# Reading the interface between a minibinder and a Selenomonas PF13711 domain protein

Target, a PF13711 domain protein from Selenomonas: MVKSLPTWGELFGYRLFFWSNENDEPVHIHVCKGVPTPNATKIWIPPTGNPIVAHNHSGIPTKDLNRLLKGIAANKESIVYSWYQHFGRL

Starting design, an 87-residue minibinder: MSDKEIIKEIMKIVKKLSSDEKKEVYRKLMKIMIKLMRKNKEYSKDKEEIDESEKFYEKNVKDMDDETIEDFIEIILDFIFFLEENQ

Here is the predicted structure of the unmutated complex.
Amino acid sequence: MVKSLPTWGELFGYRLFFWSNENDEPVHIHVCKGVPTPNATKIWIPPTGNPIVAHNHSGIPTKDLNRLLKGIAANKESIVYSWYQHFGRL
Amino acid sequence: MSDKEIIKEIMKIVKKLSSDEKKEVYRKLMKIMIKLMRKNKEYSKDKEEIDESEKFYEKNVKDMDDETIEDFIEIILDFIFFLEENQ
Repeated sequence: MVKSLPTWGELFGYRLFFWSNENDEPVHIHVCKGVPTPNATKIWIPPTGNPIVAHNHSGIPTKDLNRLLKGIAANKESIVYSWYQHFGRL
Repeated sequence: MSDKEIIKEIMKIVKKLSSDEKKEVYRKLMKIMIKLMRKNKEYSKDKEEIDESEKFYEKNVKDMDDETIEDFIEIILDFIFFLEENQ
């Protein structure tokens, strides 16, 4: 039984985390302020490029989101490593 | 010339554009990105998420200052090149 969400860390007061589901999706991370909810913002992380917003259903303000995207890009190797470590592919 | 070098040269031109011209470039590049995602083997598996991404990028342009638009243009260009190579 999964007891906690895999959290990568925090940037600018936002939590960056993965849901516990196994999936066949492109690598991505979720972003929330406070408690994670099903509508947490989703960001794709392409292996060779900058992150791309899949959706912003939680309504993170554009200025904060731009800072988050820059922070995710700066940490992409750590985030991608954590994704694969969580899903057991490393 | 590498894709990264090409994008850097494009961004030199973009930075000289007026705010309205930057927004127009952004809109055109966003539509290209969305079209390519709909053709990509991995992203096209979830058409609703592509629609949500399109809605995000269309909705937010009017609230962006020039620096933010420039950042998004560069990100979109990088993704376009990735999608073209992995189509």

## The site

The target offers strand residues (Lys42, Trp44 and Ile52 through His55), loops carrying Pro26, Pro46, Asn50 and His57, and a helical face from Thr62 to Lys70. The binder meets them mainly with its helices 3 and 4.

All structures and binding effects here, however plausible, are computed rather than measured. Each mutant is built on, and compared with, the reference: the best design so far.

## Binder helices 1 to 3

Can I order K4E+Y26H without worrying about losing binding?

Result: No, predicted binding drops. Neither Lys4 in binder helix 1 nor Tyr26 in helix 2 touches the target steadily, yet the mutant has no reliable modelled placement. Contacts do not explain this, and neither swap can be singled out.

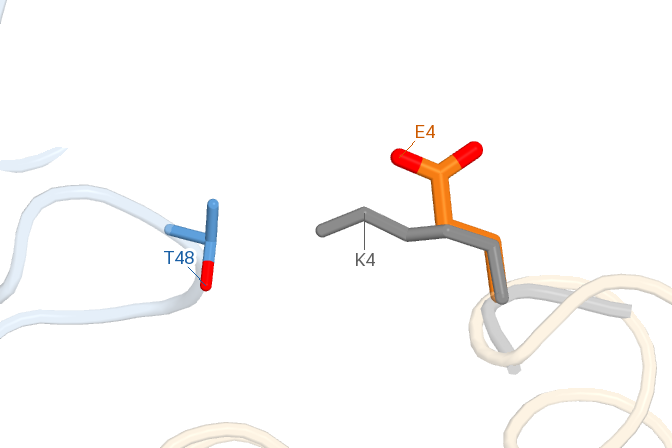
K4E and target Thr48, with the old side chain gray, the new one orange and the target blue. Throughout, dashed lines are the polar contacts of just the one model drawn; only those that persist from model to model count as bonds in the text.

Suppose F56N is introduced into the binder. What happens to its binding?

Result: It probably weakens sharply. Phe56, in binder helix 3, rests against target Val53, Asn56 and Leu65. With asparagine, no convincing complex emerges, presumably because a small polar amide cannot replace a ring on this largely nonpolar patch.

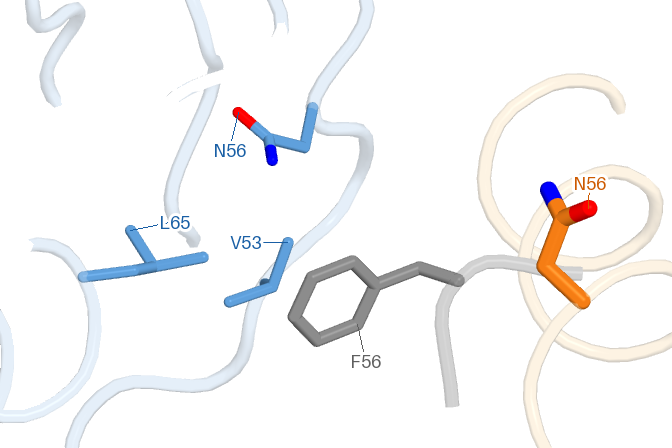
F56N laid onto the reference pose, beside target Val53, Asn56 and Leu65.

Any binding penalty from E52I+F56I?

Result: Yes, a large predicted penalty. The pair removes both the Phe56 ring and the hydrogen bond from binder Glu52, also in helix 3, to target His57. The binding position becomes uncertain. Isoleucine offers neither a flat ring nor a hydrogen-bonding side chain, so either loss could matter.

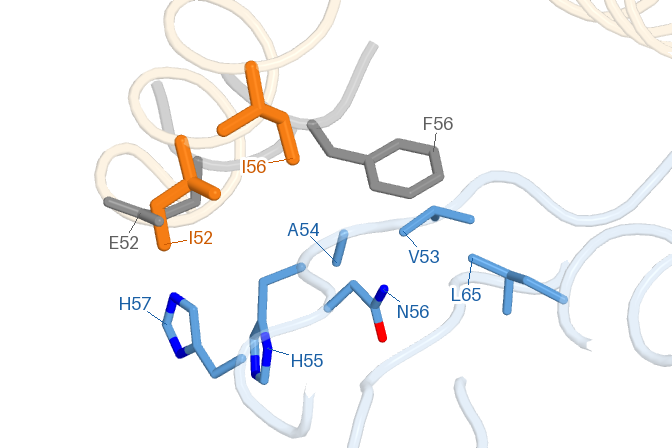
E52I+F56I laid onto the reference pose, with target Val53, His57 and Leu65.

## Binder helix 4 and nearby positions

Were the binder to carry T68V+F79T, how would it fare against the target?

Result: Likely better than the reference. In binder helix 4, Thr68 only grazes target Thr62 and Asn66, whereas valine, with a methyl in place of the hydroxyl, settles against Asn66. Thr79 keeps the old phenylalanine's contact with target Ile52 but gives up Pro46.

Neighbours adjust too: binder Met37 reaches target Ile52, Asp78 hydrogen-bonds to Asn50, and Phe82 trades Pro47 for Thr48, while Ile75 leaves Asn50. This comparison cannot divide the credit between the swaps. Both enter the reference.

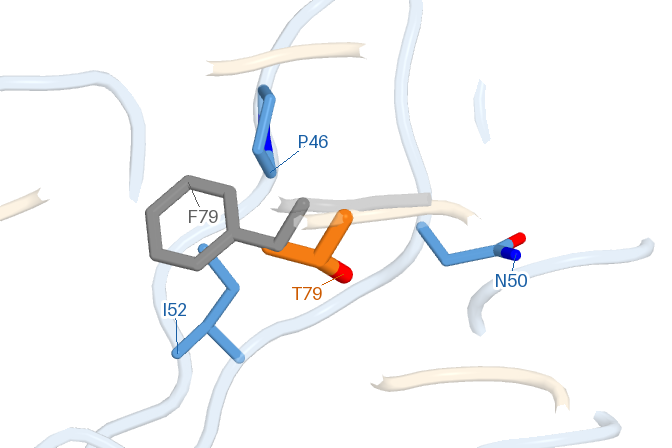
F79T with target Pro46, Asn50 and Ile52.

Can I order D63I and expect to keep binding?

Result: No, binding likely drops steeply. Binder residue 63, in helix 3, only brushes target Thr62, whether it is aspartate or isoleucine. The swap removes a charge and adds a greasy side chain, but the contacts leave the loss unexplained.

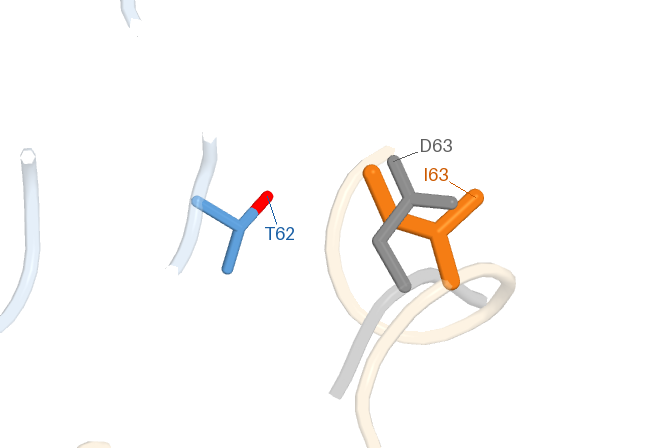
D63I beside target Thr62.

Suppose the binder takes K45E+D78H. What happens to its binding?

Result: It probably weakens a great deal. In the reference, binder loop residue Lys45 forms a salt bridge with target Asp24, and Asp78 hydrogen-bonds to target Asn50. The mutant cannot be placed reliably. Glutamate might repel Asp24, and histidine might fit Asn50 poorly; their effects are not separated.

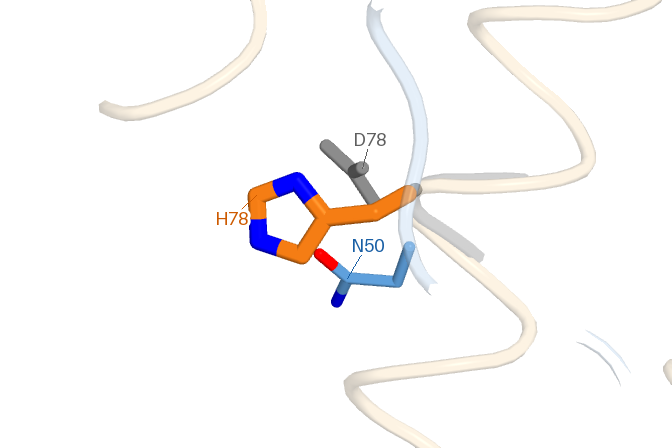
D78H beside target Asn50.

## Binder helix 3 and the loop before it

Any binding penalty from F56L?

Result: Yes, a heavy one is predicted. Leucine keeps binder position 56 hydrophobic, yet no dependable pose remains. Taken with the asparagine mutant, this suggests that covering target Val53, Asn56 and Leu65 takes the ring's size and shape as well as its nonpolar character.

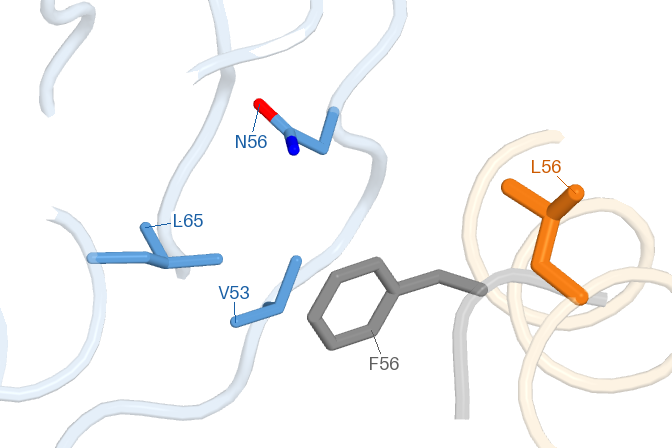
F56L laid onto the reference pose, with target Val53, Asn56 and Leu65.

Were the binder to carry E49L, how would it compare?

Result: Likely far worse than the reference. Binder Glu49 forms a salt bridge with target Lys42 and lies against Trp44 and Ala54, although it is also near the like-charged Glu25. Leucine leaves the complex ill-defined, so the salt bridge appears to be worth more than relief from that repulsion.

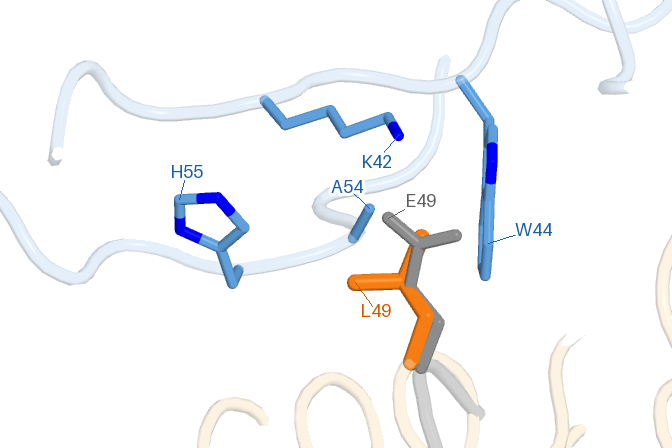
E49L among target Lys42, Trp44, Ala54 and His55.

Can I order E42P without worrying about losing binding?

Result: No, binding is expected to fall. Glu42, in the binder's loop, has only a marginal contact with target Pro26. Proline packs against it, and binder Ile75 regains target Asn50. These added contacts do not account for a loss; proline may restrict the loop's backbone unfavorably.

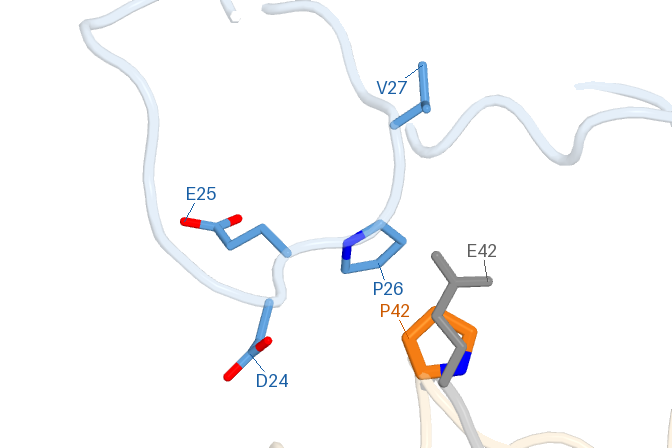
E42P beside target Asp24, Glu25, Pro26 and Val27.

Suppose Y57I is introduced. What happens to binding?

Result: It probably becomes much weaker. Binder Tyr57, in helix 3, both leans on target Val53 and hydrogen-bonds to its backbone. The mutant finds no well-defined placement, plausibly because isoleucine lacks the reach and the hydroxyl to do both jobs.

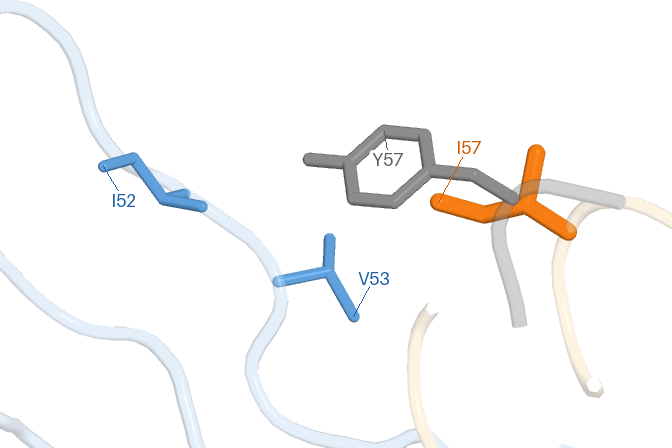
Y57I laid onto the reference pose, with target Ile52 and Val53.

## Around target Asn50 and Ile52

Any binding penalty from D78E?

Result: None; the prediction is a bonus. Glutamate keeps the hydrogen bond from binder helix 4 to target Asn50 and also packs against that residue. Its extra methylene probably supplies useful reach with the same charge. Binder Glu52 loses its packing on target His57 but retains the hydrogen bond. D78E joins the reference.

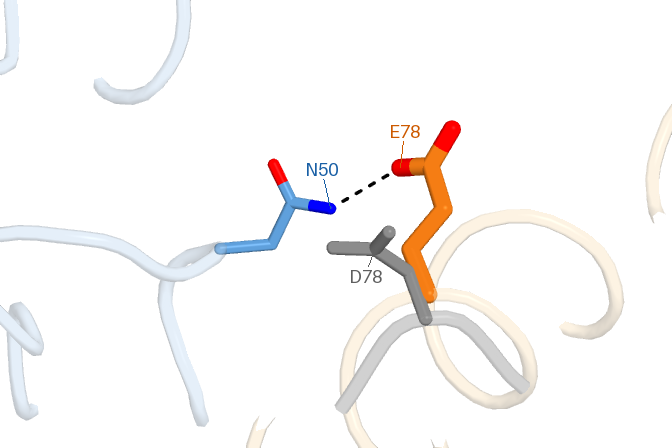
D78E beside target Asn50.

Were the binder to carry T79F, how would it fare?

Result: Likely far worse than the reference. The restored phenylalanine touches target Pro46 as well as Ile52. Binder Met33 and Tyr57 also gain Ile52, and Ile75 gains Asn50. However, binder Met37 loses Ile52, Glu78 stops packing on Asn50, and Phe82 leaves Gly49.

The bulky ring may push its neighbours out of a better arrangement. This lone reversal supports Thr79 in the current design, and shows that new contacts need not improve a prediction.

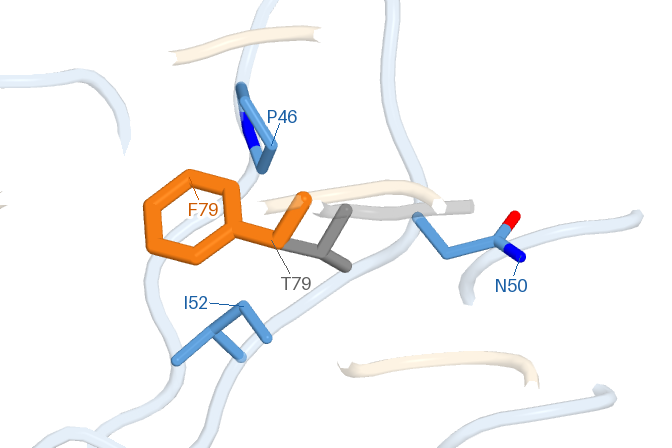
T79F with target Pro46, Asn50 and Ile52.

## Target Trp44 and His57

Can I order M37Y without putting binding at risk?

Result: No, binding likely falls a long way. Met37 extends from binder helix 2 onto target Trp44 and Ile52. With tyrosine, there is no trustworthy pose. A flexible methionine can probably mould itself to these side chains where a wider, rigid ring cannot.

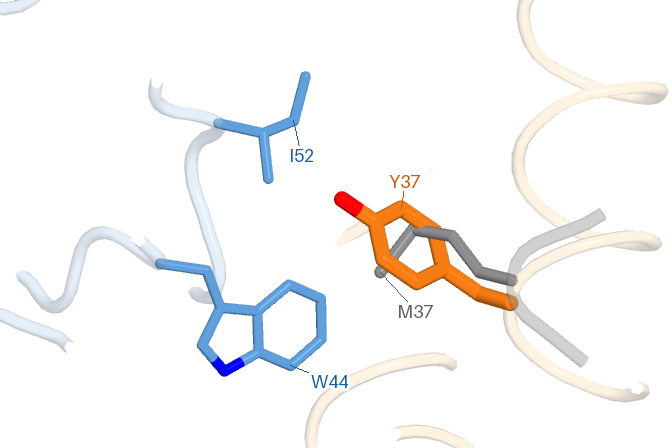
M37Y beside target Trp44 and Ile52.

Suppose E52Y is made in the binder. What happens to its binding?

Result: It probably weakens severely. Binder Glu52 hydrogen-bonds to target His57, and the tyrosine mutant has no settled position on the target. Tyrosine can form hydrogen bonds too, but its bulk and geometry may not suit this partner, and it lacks the negative charge.

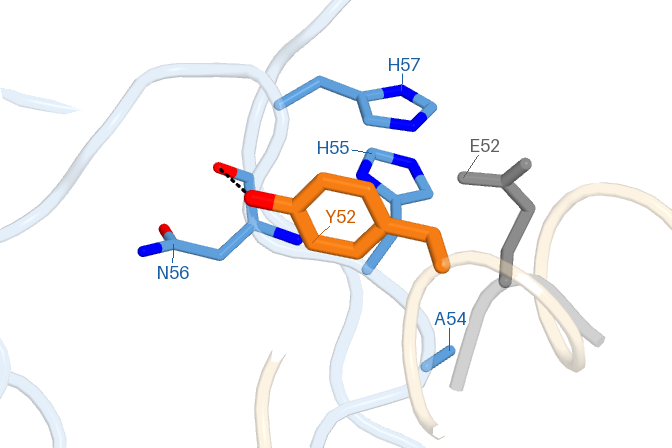
E52Y with target Ala54, His55, Asn56 and His57.

## The target's helical face

Any binding penalty from V68Q?

Result: Yes, a large computed penalty. Binder Val68 sits against target Asn66, while glutamine loses that contact and merely skims Thr62 and Lys63. Although these target residues are polar, the spot seems to favor nonpolar packing over a flexible amide.

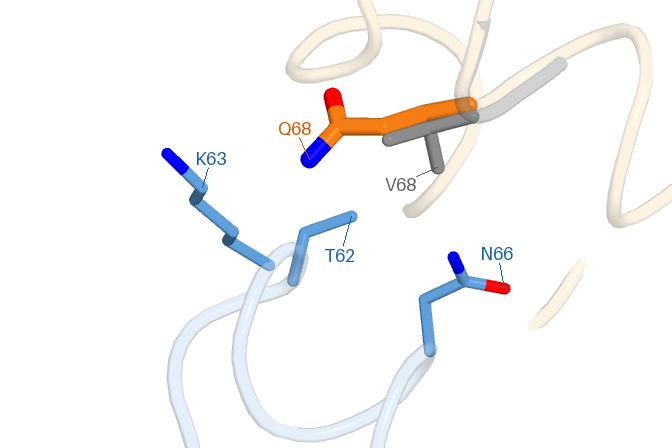
V68Q facing target Thr62, Lys63 and Asn66.

Were the binder to carry V68I, how would it compare?

Result: Likely better than the reference. Isoleucine holds on to target Asn66 and extends the packing to Thr62 and Lys63. It keeps valine's branched, nonpolar character, and the added carbon probably fills space against the target's helix. V68I is carried forward.

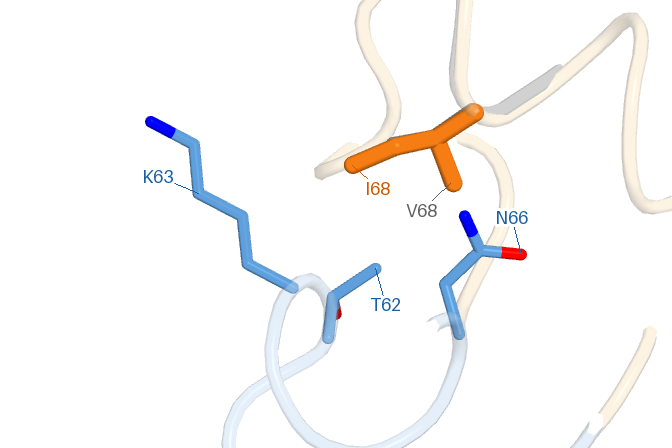
V68I facing target Thr62, Lys63 and Asn66.

## The target's strand edge and adjoining loop

Can I order S53T without worrying about losing binding?

Result: No, predicted binding drops sharply. Ser53, in binder helix 3, nestles against target Trp44 and Ala54, hydrogen-bonds to the Val53 backbone, and shares a backbone-to-backbone hydrogen bond with Ala54. Threonine keeps that last bond, but loses the packing and bonds to the Ala54 backbone instead of Val53.

Binder Met37 also loses target Trp44, and Ile68 loses Thr62. The fit appears too tight for an extra methyl group.

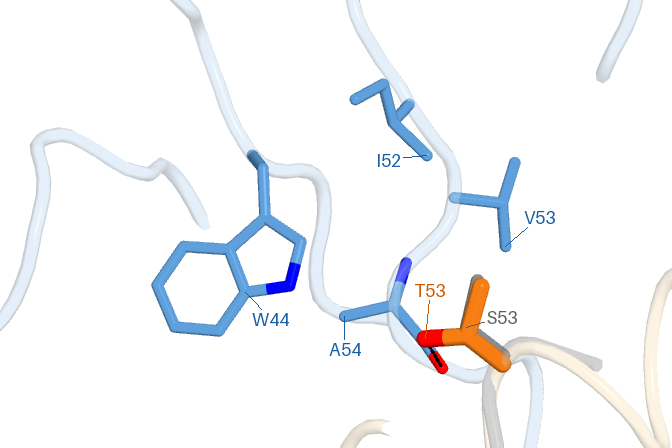
S53T among target Trp44, Ile52, Val53 and Ala54.

Suppose E52R is introduced into the binder. What happens to binding?

Result: It probably weakens. In the current reference, binder Glu52 both packs against target His57 and hydrogen-bonds to it. Arginine keeps only the packing. New contacts from binder Met33 to target Ile52 and from Asp63 to Thr62 evidently do not compensate, which suggests that His57 prefers an acidic hydrogen-bond partner.

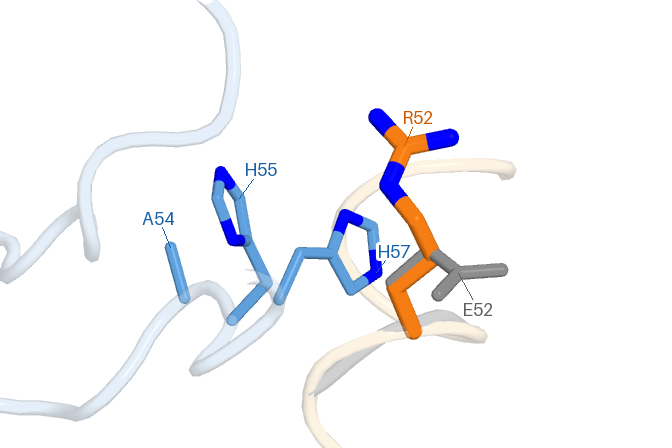
E52R beside target Ala54, His55 and His57.

Any binding penalty from E52D+S53T?

Result: Yes, a large one is expected. The shorter binder Asp52 still hydrogen-bonds to target His57 but no longer packs against it, and Thr53 repeats its earlier rearrangement. Binder Met37 and Glu49 both lose target Trp44, and Ile68 loses Thr62, while Lys45 gains a hydrogen bond to the Asp24 backbone.

S53T alone already carries a large predicted cost, so aspartate's own effect remains unknown.

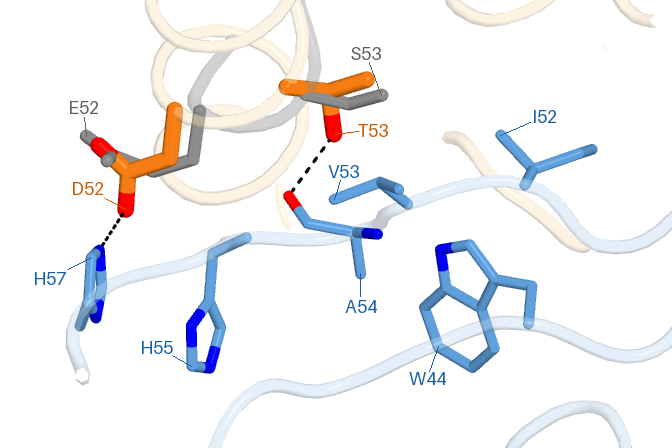
E52D+S53T with target Trp44, Val53, Ala54 and His57.

## The assembled interface

The best design overall carries T68I+D78E+F79T, all in binder helix 4. It is predicted to bind far better than the starting design, and its interface is modelled with confidence.

Its sequence: MSDKEIIKEIMKIVKKLSSDEKKEVYRKLMKIMIKLMRKNKEYSKDKEEIDESEKFYEKNVKDMDDEIIEDFIEIILETIFFLEENQ

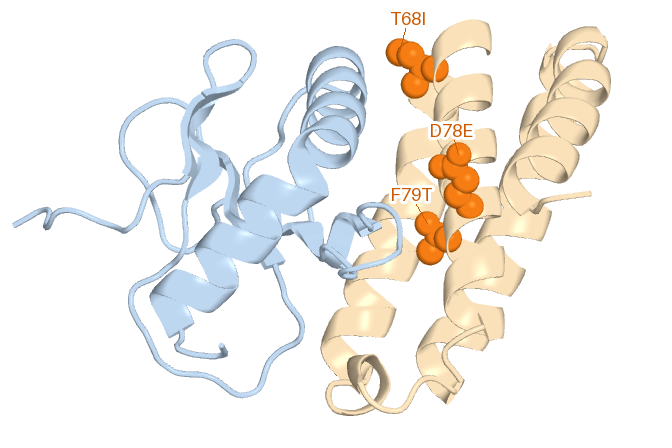
The whole final complex, with the target pale blue, the binder pale orange and the side chains changed from the start as orange spheres.

## What this target wants from a binder

Along binder helix 3, the predictions favor small Ser53 against the target's strand edge, aromatic Phe56 over target Val53 and Leu65, and Tyr57 bonding to the Val53 backbone. Glutamates at binder positions 49 and 52 suit target Lys42 and His57, respectively. From helix 2, flexible Met37 covers target Trp44 and Ile52.

On binder helix 4, they favor a branched, nonpolar residue at 68, with isoleucine the best tried, against target Thr62, Lys63 and Asn66. They also favor glutamate at 78 to reach target Asn50, and compact threonine at 79 beside target Ile52.

The predictions argue against replacing the rings at binder positions 56 and 57, adding bulk at 37, 53 or 79, removing the acids at 49 and 52, or placing glutamine at 68. Even at the binder's margins, proline at 42 and isoleucine at 63 carry a predicted cost, so a position with little target contact is not necessarily free to change.